Designing a minibinder against translation initiation factor IF-3

A methionine on a helix of the target, translation initiation factor IF-3 from Thermotogota, meets a cluster of nonpolar side chains on a 63-residue helical minibinder. Around it the target presents an isoleucine, arginines and glycine-containing loops. All structures and binding outcomes described here are computed, not measured.

Target sequence: MKKSKDTTIRNEDIKAKELRVIGSDGSQLGIMETKKALQLAYQEGLDLVLVAPNSNPPVAKIMDYGKYKYEKEKREKEAKKKQKKQQLKEMKFRLRIDEHDFNTKVKRIRDFLEAGNKVRAVVMFLGRDIMFTDKGKEILDRVIEKVEDIAEVTRAPKMAGRDMDMILSPKTKK

Starting binder: DEEREELEEEFITEIVENIGDLTDEILDEMGEKYYEKGFTADQLLKILKKNGLIELVMEALAQ

This is the structural model for those sequences.
């Protein structure tokens, strides 16, 4: 989604005649004419930024706007990156999986979980496999045993049509 | 309930009618209709058990 244009009103764009001014150190400088507030910001080599335009009088702060904008954008980018980190990965098993392939798939599941992803583990019952649905739960229980140190079962094994699936979630670390 | 009983009888009829040519692929194709109607694989298995068809189906598939 496109971020909205910078709409922050600052410096000569401020139309109000009087402002409550906050200094660069956070001190309250009181109510003064906008012209004087601009002079104070200029003397420090900083910007006068309108932070509460709907107040009466409006509130402005003397600050380095370029630095503020950069830090704000950096924080927003980091938060967005964090939010996109977790995905749902899927691992499919056939009922007749041999031990080597089972261990390989479990290793992949562990890798997904350690990376912070949820995993949907699925046993597919194809053809005659529908005759052995109880063995499907055994496969999923073995997966649980192999990952219980790093994951929790957030949705227990359940039949859905010709499949049995569960959802594993990584245990949270601070 | 009445619709479900009819579907169960239909499933058994299809199994019996196809028993001579039954393959894993035919069983999968046959099952699709029932999965779409909300059956699960373990429910279809229970229907086969209830009607004494387990050994017959397993023998057919072993061909």
């Amino acid at each position: 989604m496109k971020k909205s244009k910078d709409t922050t009103i600052r410096n000569e764009d401020i139309k109000a005649k009087e402002l409550r001014v906050i200094g660069s150190d956070g001190s309250q400088l009181g109510i003064m004419e906008t012209k004087k507030a601009l002079q104070l910001a200029y003397q420090e080599g900083l910007d006068l930024v309108l932070v509460a335009p709907n107040s009466n009088p409006p509130v402005a702060k003397i600050m380095d706007y370029g630095k503020y904008k950069y830090e704000k954008e950096k924080r927003e980018k980091e938060a967005k990156k964090k939010q996109k980190k977790q995905q749902l990965k899927e691992m499919k098993f056939r009922l007749r999986i041999d031990e080597h392939d089972f261990n390989t798939k479990v290793k992949r599941i562990r890798d997904f979980l350690e990376a912070g992803n949820k995993v949907r583990a699925v046993v597919m019952f194809l053809g005659r496999d529908i005759m052995f649905t109880d063995k499907g739960k055994e496969i999923l229980d073995r997966v649980i045993e192999k990952v219980e140190d790093i994951a929790e079962v957030t949705r227990a094994p359940k039949m859905a049509g010709r499949d049995m699936d569960m959802i594993l979630s990584p245990k949270t670390k601070k | 309930d009445e619709e479900r009983e009819e579907l169960e009888e239909e499933f058994i009829t299809e199994i019996v009618e196809n028993i001579g040519d039954l393959t894993d692929e035919i069983l999968d194709e046959m099952g699709e209709k029932y999965y779409e109607k909300g059956f699960t694989a373990d429910q279809l298995l229970k229907i086969l058990k209830k009607n004494g068809l387990i050994e017959l189906v397993m023998e057919a598939l072993a061909q």

The methionine is M131. Target residues discussed here all have numbers above 100, and lower numbers belong to the binder. At the start, binder helices 3 and 4 surround M131, while helix 2 runs past target L126, G127, R128 and R162. Each design makes one substitution in the incumbent, the best design so far.

When I54V is introduced into the starting binder, predicted binding improves. I54, on helix 4, rests against target M131, whereas valine, one carbon smaller, only grazes it. The trim may relieve crowding, though the contacts alone do not explain the gain. This design becomes the incumbent.

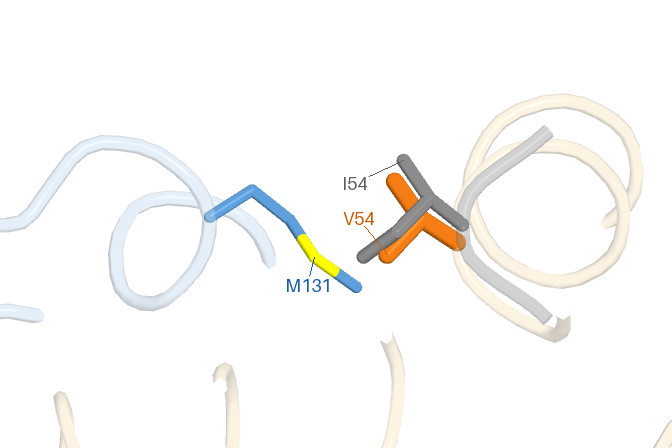
I54V beside target M131, with the old side chain in gray, the new one in orange and the target in blue. The close-ups each come from a single predicted structure, whose polar contacts are dashed; some don't hold up in repeat predictions, and the text doesn't count them.

Next comes D42N, and binding drops in the model. D42, on helix 3, lies against target T133 and M159, but asparagine keeps only T133. The two side chains are similar in size, so losing the negative charge may be the cause.

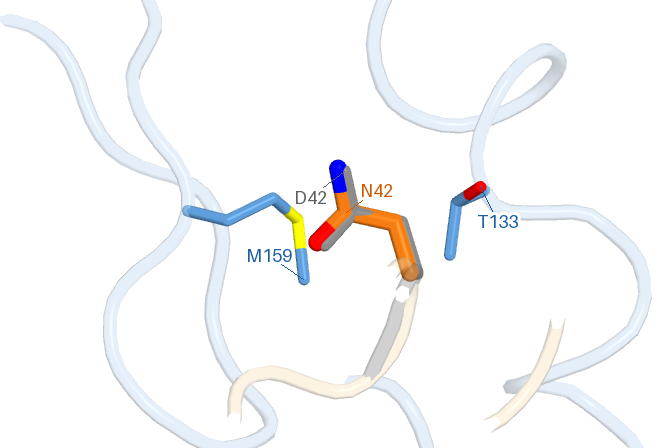
D42N with target T133 and M159.

Relative to the incumbent, D28P is predicted to strongly disfavor complex formation. D28, on helix 2, touches target L126 and hydrogen-bonds to the backbone of G127. With proline, the binder cannot be placed reliably. Proline cannot make that side-chain bond and tends to distort helices, and either effect could contribute.

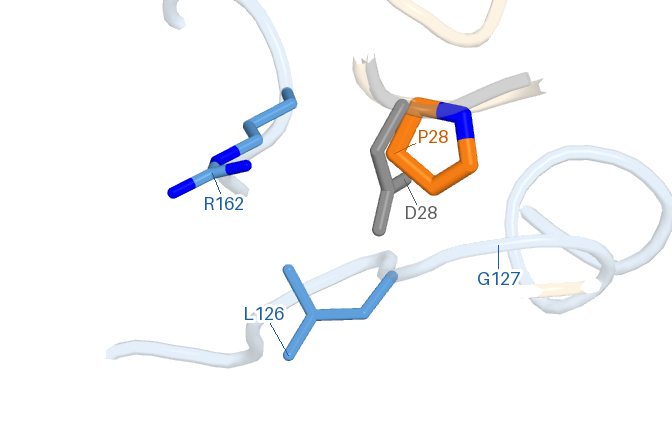
D28P laid onto the earlier design's pose, with target L126, G127 and R162.

When L61D enters the incumbent, predicted binding is greatly weakened. L61, on helix 4, lies along target R128 and hydrogen-bonds to it through the binder backbone. Aspartate stays in contact and trades that bond for a salt bridge, while R128 finds the backbones of binder L22 and V57. An exposed charge pair apparently cannot replace leucine's nonpolar surface.

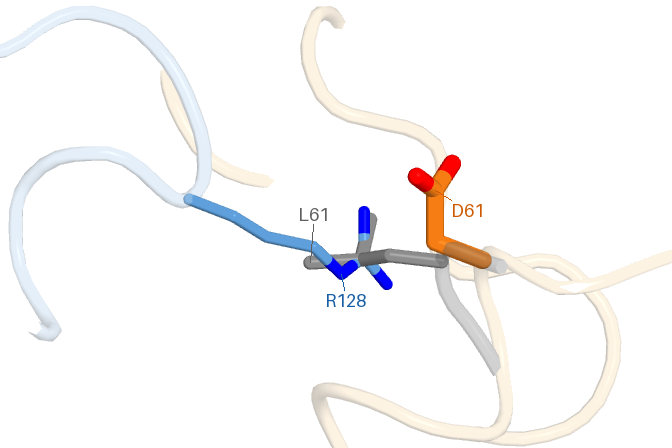
L61D with target R128.

With D42V, modelled binding drops. Valine touches target T133 and M159 just as aspartate does, so the contacts do not explain the loss. Taken with D42N, the result suggests that the carboxylate itself is useful here.

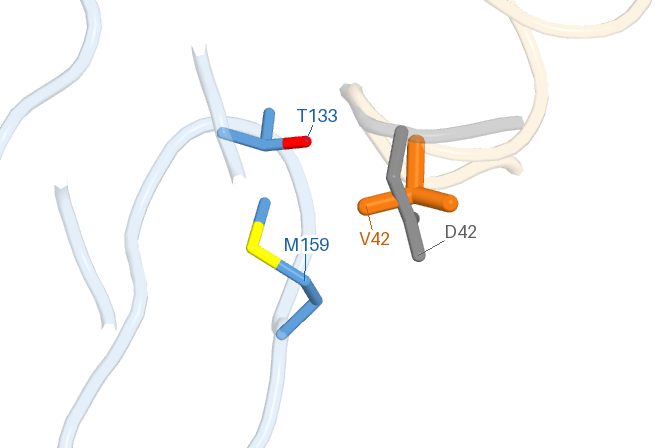
D42V with target T133 and M159.

Compared with the incumbent, A62F seems in the model to leave complex formation unaffected. A62, near the end of helix 4, only brushes target R128, while phenylalanine lies against both R128 and F132. A larger contact surface need not bring a predicted gain, and alanine stays.

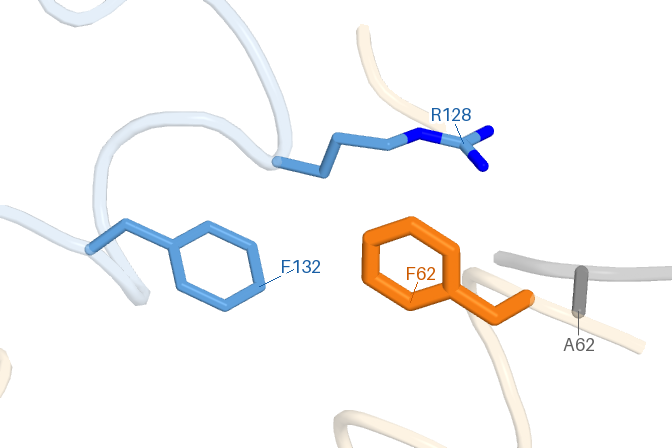
A62F with target R128 and F132.

When L61H is introduced, predicted binding is much weaker. Leucine's contact with target R128 gives way to a complex too uncertain to interpret. Histidine is more polar than leucine, so, like aspartate, it may be a poor partner for the hydrocarbon stem of arginine.

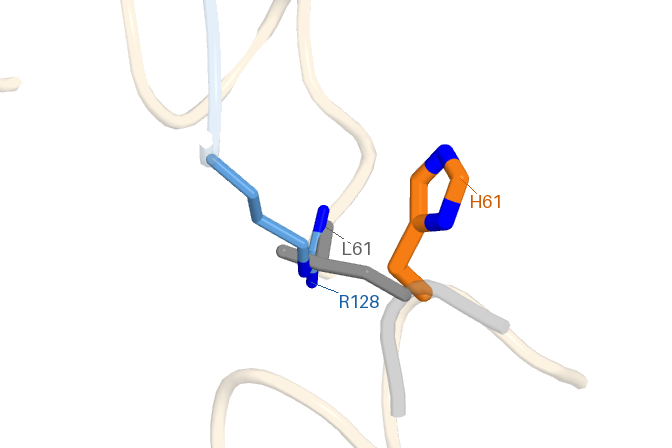
L61H with target R128.

The next design carries L45G, and computed binding rises. L45, on helix 3, presses on target M131, whereas glycine hardly reaches I130 or M131. Elsewhere, binder A41 gains contact with target F125, K49 hydrogen-bonds to the M131 backbone and V54 settles against M131, although L61 loses its backbone bond to R128. Glycine usually costs helix stability, but the space it leaves may let the surfaces seat better. The incumbent is now I54V/L45G.

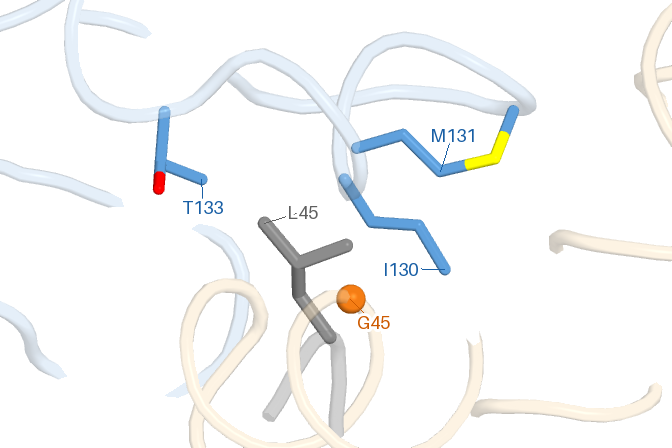
L45G with target I130, M131 and T133.

Relative to this incumbent, L61K is expected to disfavor complex formation heavily. Leucine still leans on target R128, but lysine holds no lasting contact with the target and may be repelled by the arginine. Since acidic, basic and largely neutral polar replacements all fare badly, the likelier common cause is the loss of leucine's nonpolar packing.

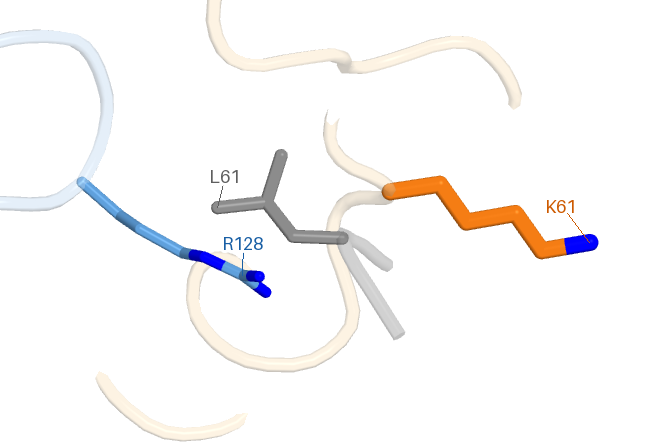
L61K with target R128.

When T40N is made, predicted binding is essentially unchanged. T40, in the loop before helix 3, touches target M159. Asparagine keeps that contact and adds G161, which suggests that either small polar side chain will serve. Threonine is retained.

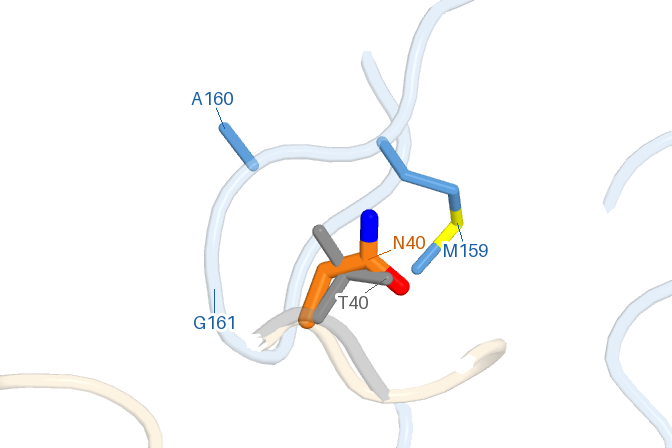
T40N with target M159, A160 and G161.

With D28R, binding falls sharply in the model. Arginine preserves the contact with target L126 but loses the hydrogen bond to the G127 backbone. Its side chain cannot accept a bond from a backbone NH as aspartate can, and it brings positive charge near target R162. Both probably hurt.

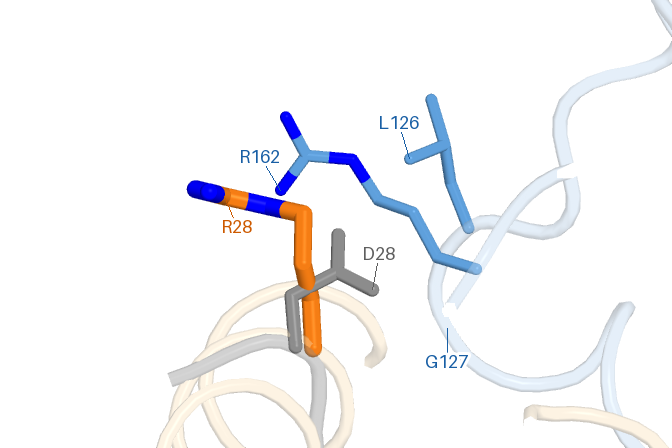
D28R with target L126, G127 and R162.

Against the incumbent, L27Q is predicted to make complex formation far less favorable. L27, on helix 2, covers target G127 and I130, and the glutamine variant yields no dependable arrangement of the two proteins. A polar amide plausibly suits the greasy surface of I130 poorly.

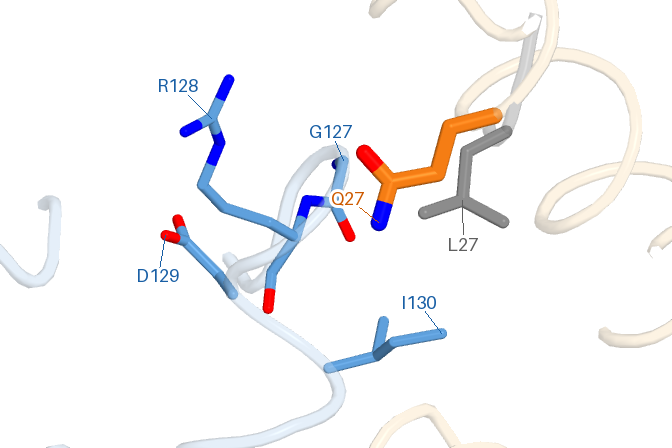
L27Q laid onto the earlier design's pose, with target G127, R128, D129 and I130.

When Y35A is introduced, computed binding weakens severely. Y35, on helix 2, spans target G161 and R162. Alanine reaches only R162, and binder E32 loses its salt bridge to that arginine. The flat ring probably both covers the glycine and steadies R162, and a new contact between binder T40 and G161 does not compensate.

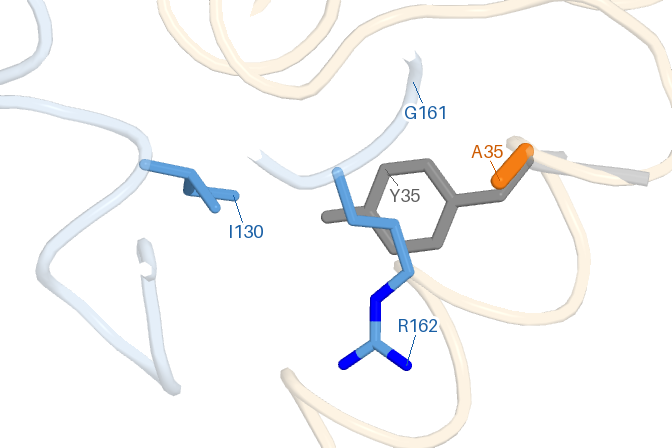
Y35A with target I130, G161 and R162.

F39W follows, and modelled binding holds steady. At this loop position, phenylalanine and tryptophan alike only skim target G161, so the larger ring appears to have nothing more to engage. The incumbent keeps F39.

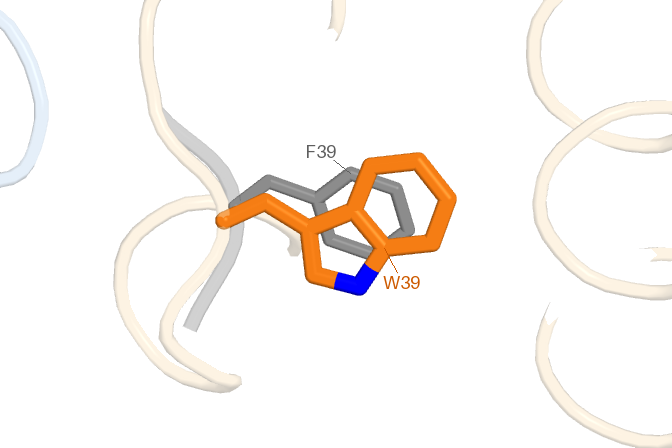
F39W, with no target residue close enough to be drawn.

Relative to the incumbent, L48Y appears in the prediction to disfavor complex formation. L48, on helix 3, contacts target M131. Tyrosine keeps this and adds I130, while binder K49 gains a salt bridge to target D134. These gains do not account for the decline, though a bulky ring with a hydroxyl may fit awkwardly among nonpolar neighbors.

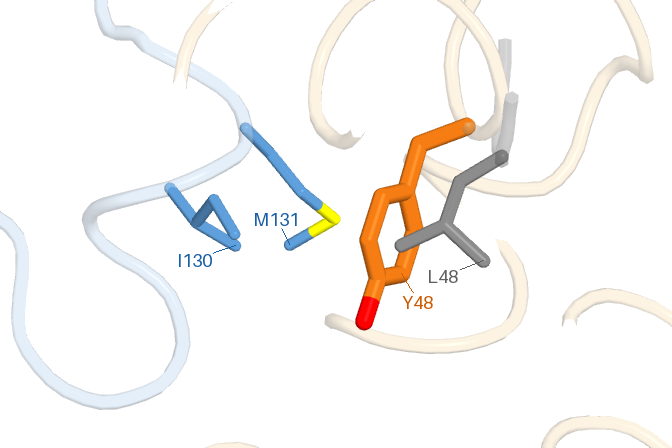
L48Y with target I130 and M131.

When G31Q is added to the incumbent, predicted binding improves. G31, on helix 2, has no persistent contact with the target. Glutamine reaches across to hydrogen-bond with the G127 backbone and lie against I130. Binder D24 and L27 also gain packing against R128, and L48 against I130, while D24 loses touch with G127. Glutamine likely fills a gap, and may also stabilize the helix better than glycine does. The substitution is carried forward.

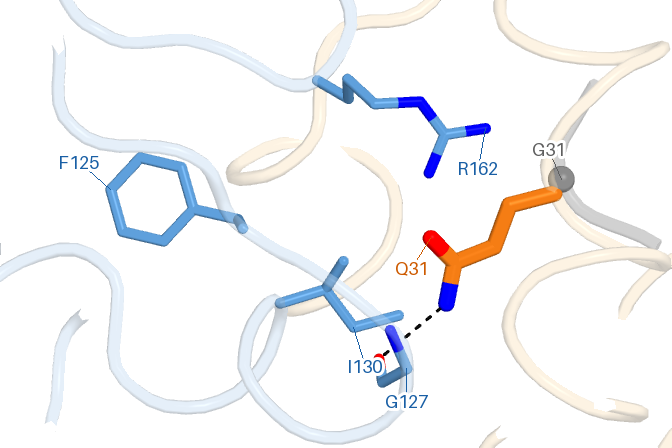
G31Q with target F125, G127, I130 and R162.

With D28I, binding drops according to the model. In this incumbent, D28 touches target L126, bonds to the G127 backbone and forms a salt bridge with R162. Isoleucine rests on L126 and G127 but makes neither polar interaction. Like proline and arginine, it lacks a side-chain acceptor, which points to the carboxylate as the useful feature.

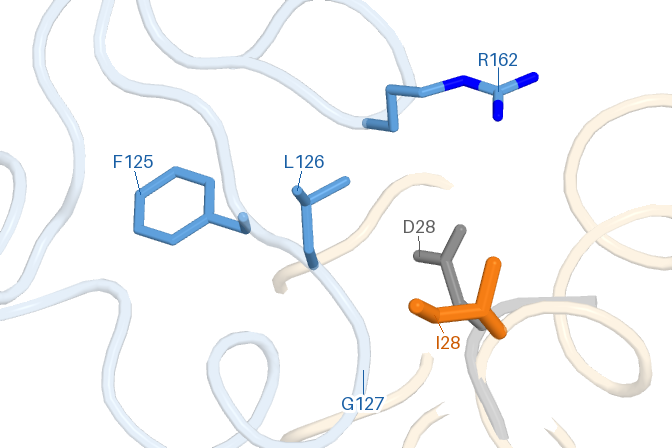
D28I with target F125, L126, G127 and R162.

The best design overall is G31Q/L45G/I54V. It is predicted to bind far better than the starting binder, and its interface is modelled with confidence.

Final binder: DEEREELEEEFITEIVENIGDLTDEILDEMQEKYYEKGFTADQLGKILKKNGLVELVMEALAQ

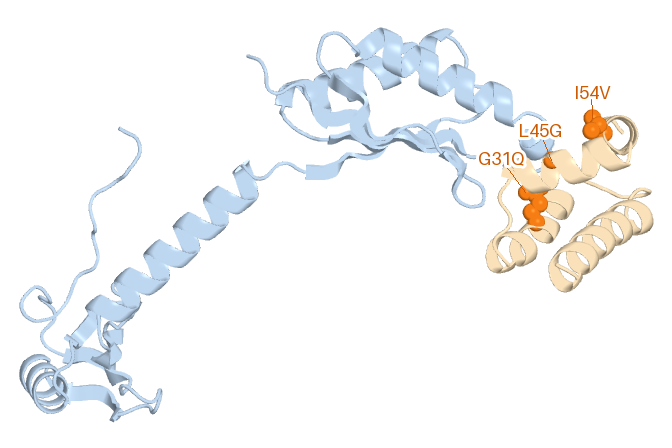
The whole final complex, with the target in pale blue, the binder in pale orange and the side chains that differ from the start as orange spheres.

On binder helix 2, the predictions favor side chains that can hydrogen-bond to the backbone of target G127, namely aspartate at 28 and glutamine at 31. They also favor nonpolar leucine at 27 and the tyrosine ring at 35, over target G161 and R162. Binder D24 and E32 pair with target R128 and R162, and A41 bonds backbone to backbone with G161, though no substitution tests these three positions.

On helices 3 and 4, the predictions favor aspartate at 42, leucine at 61 against target R128, and a nonpolar but roomy seat for target M131, formed by binder L48, V54 and M58 with glycine at 45. Positions 39, 40 and 62 tolerate the replacements tried without benefiting. The changes to avoid, as modelled, are polar or charged side chains at 27 and 61, loss of the carboxylate at 28 or 42, removal of the ring at 35, and tyrosine at 48.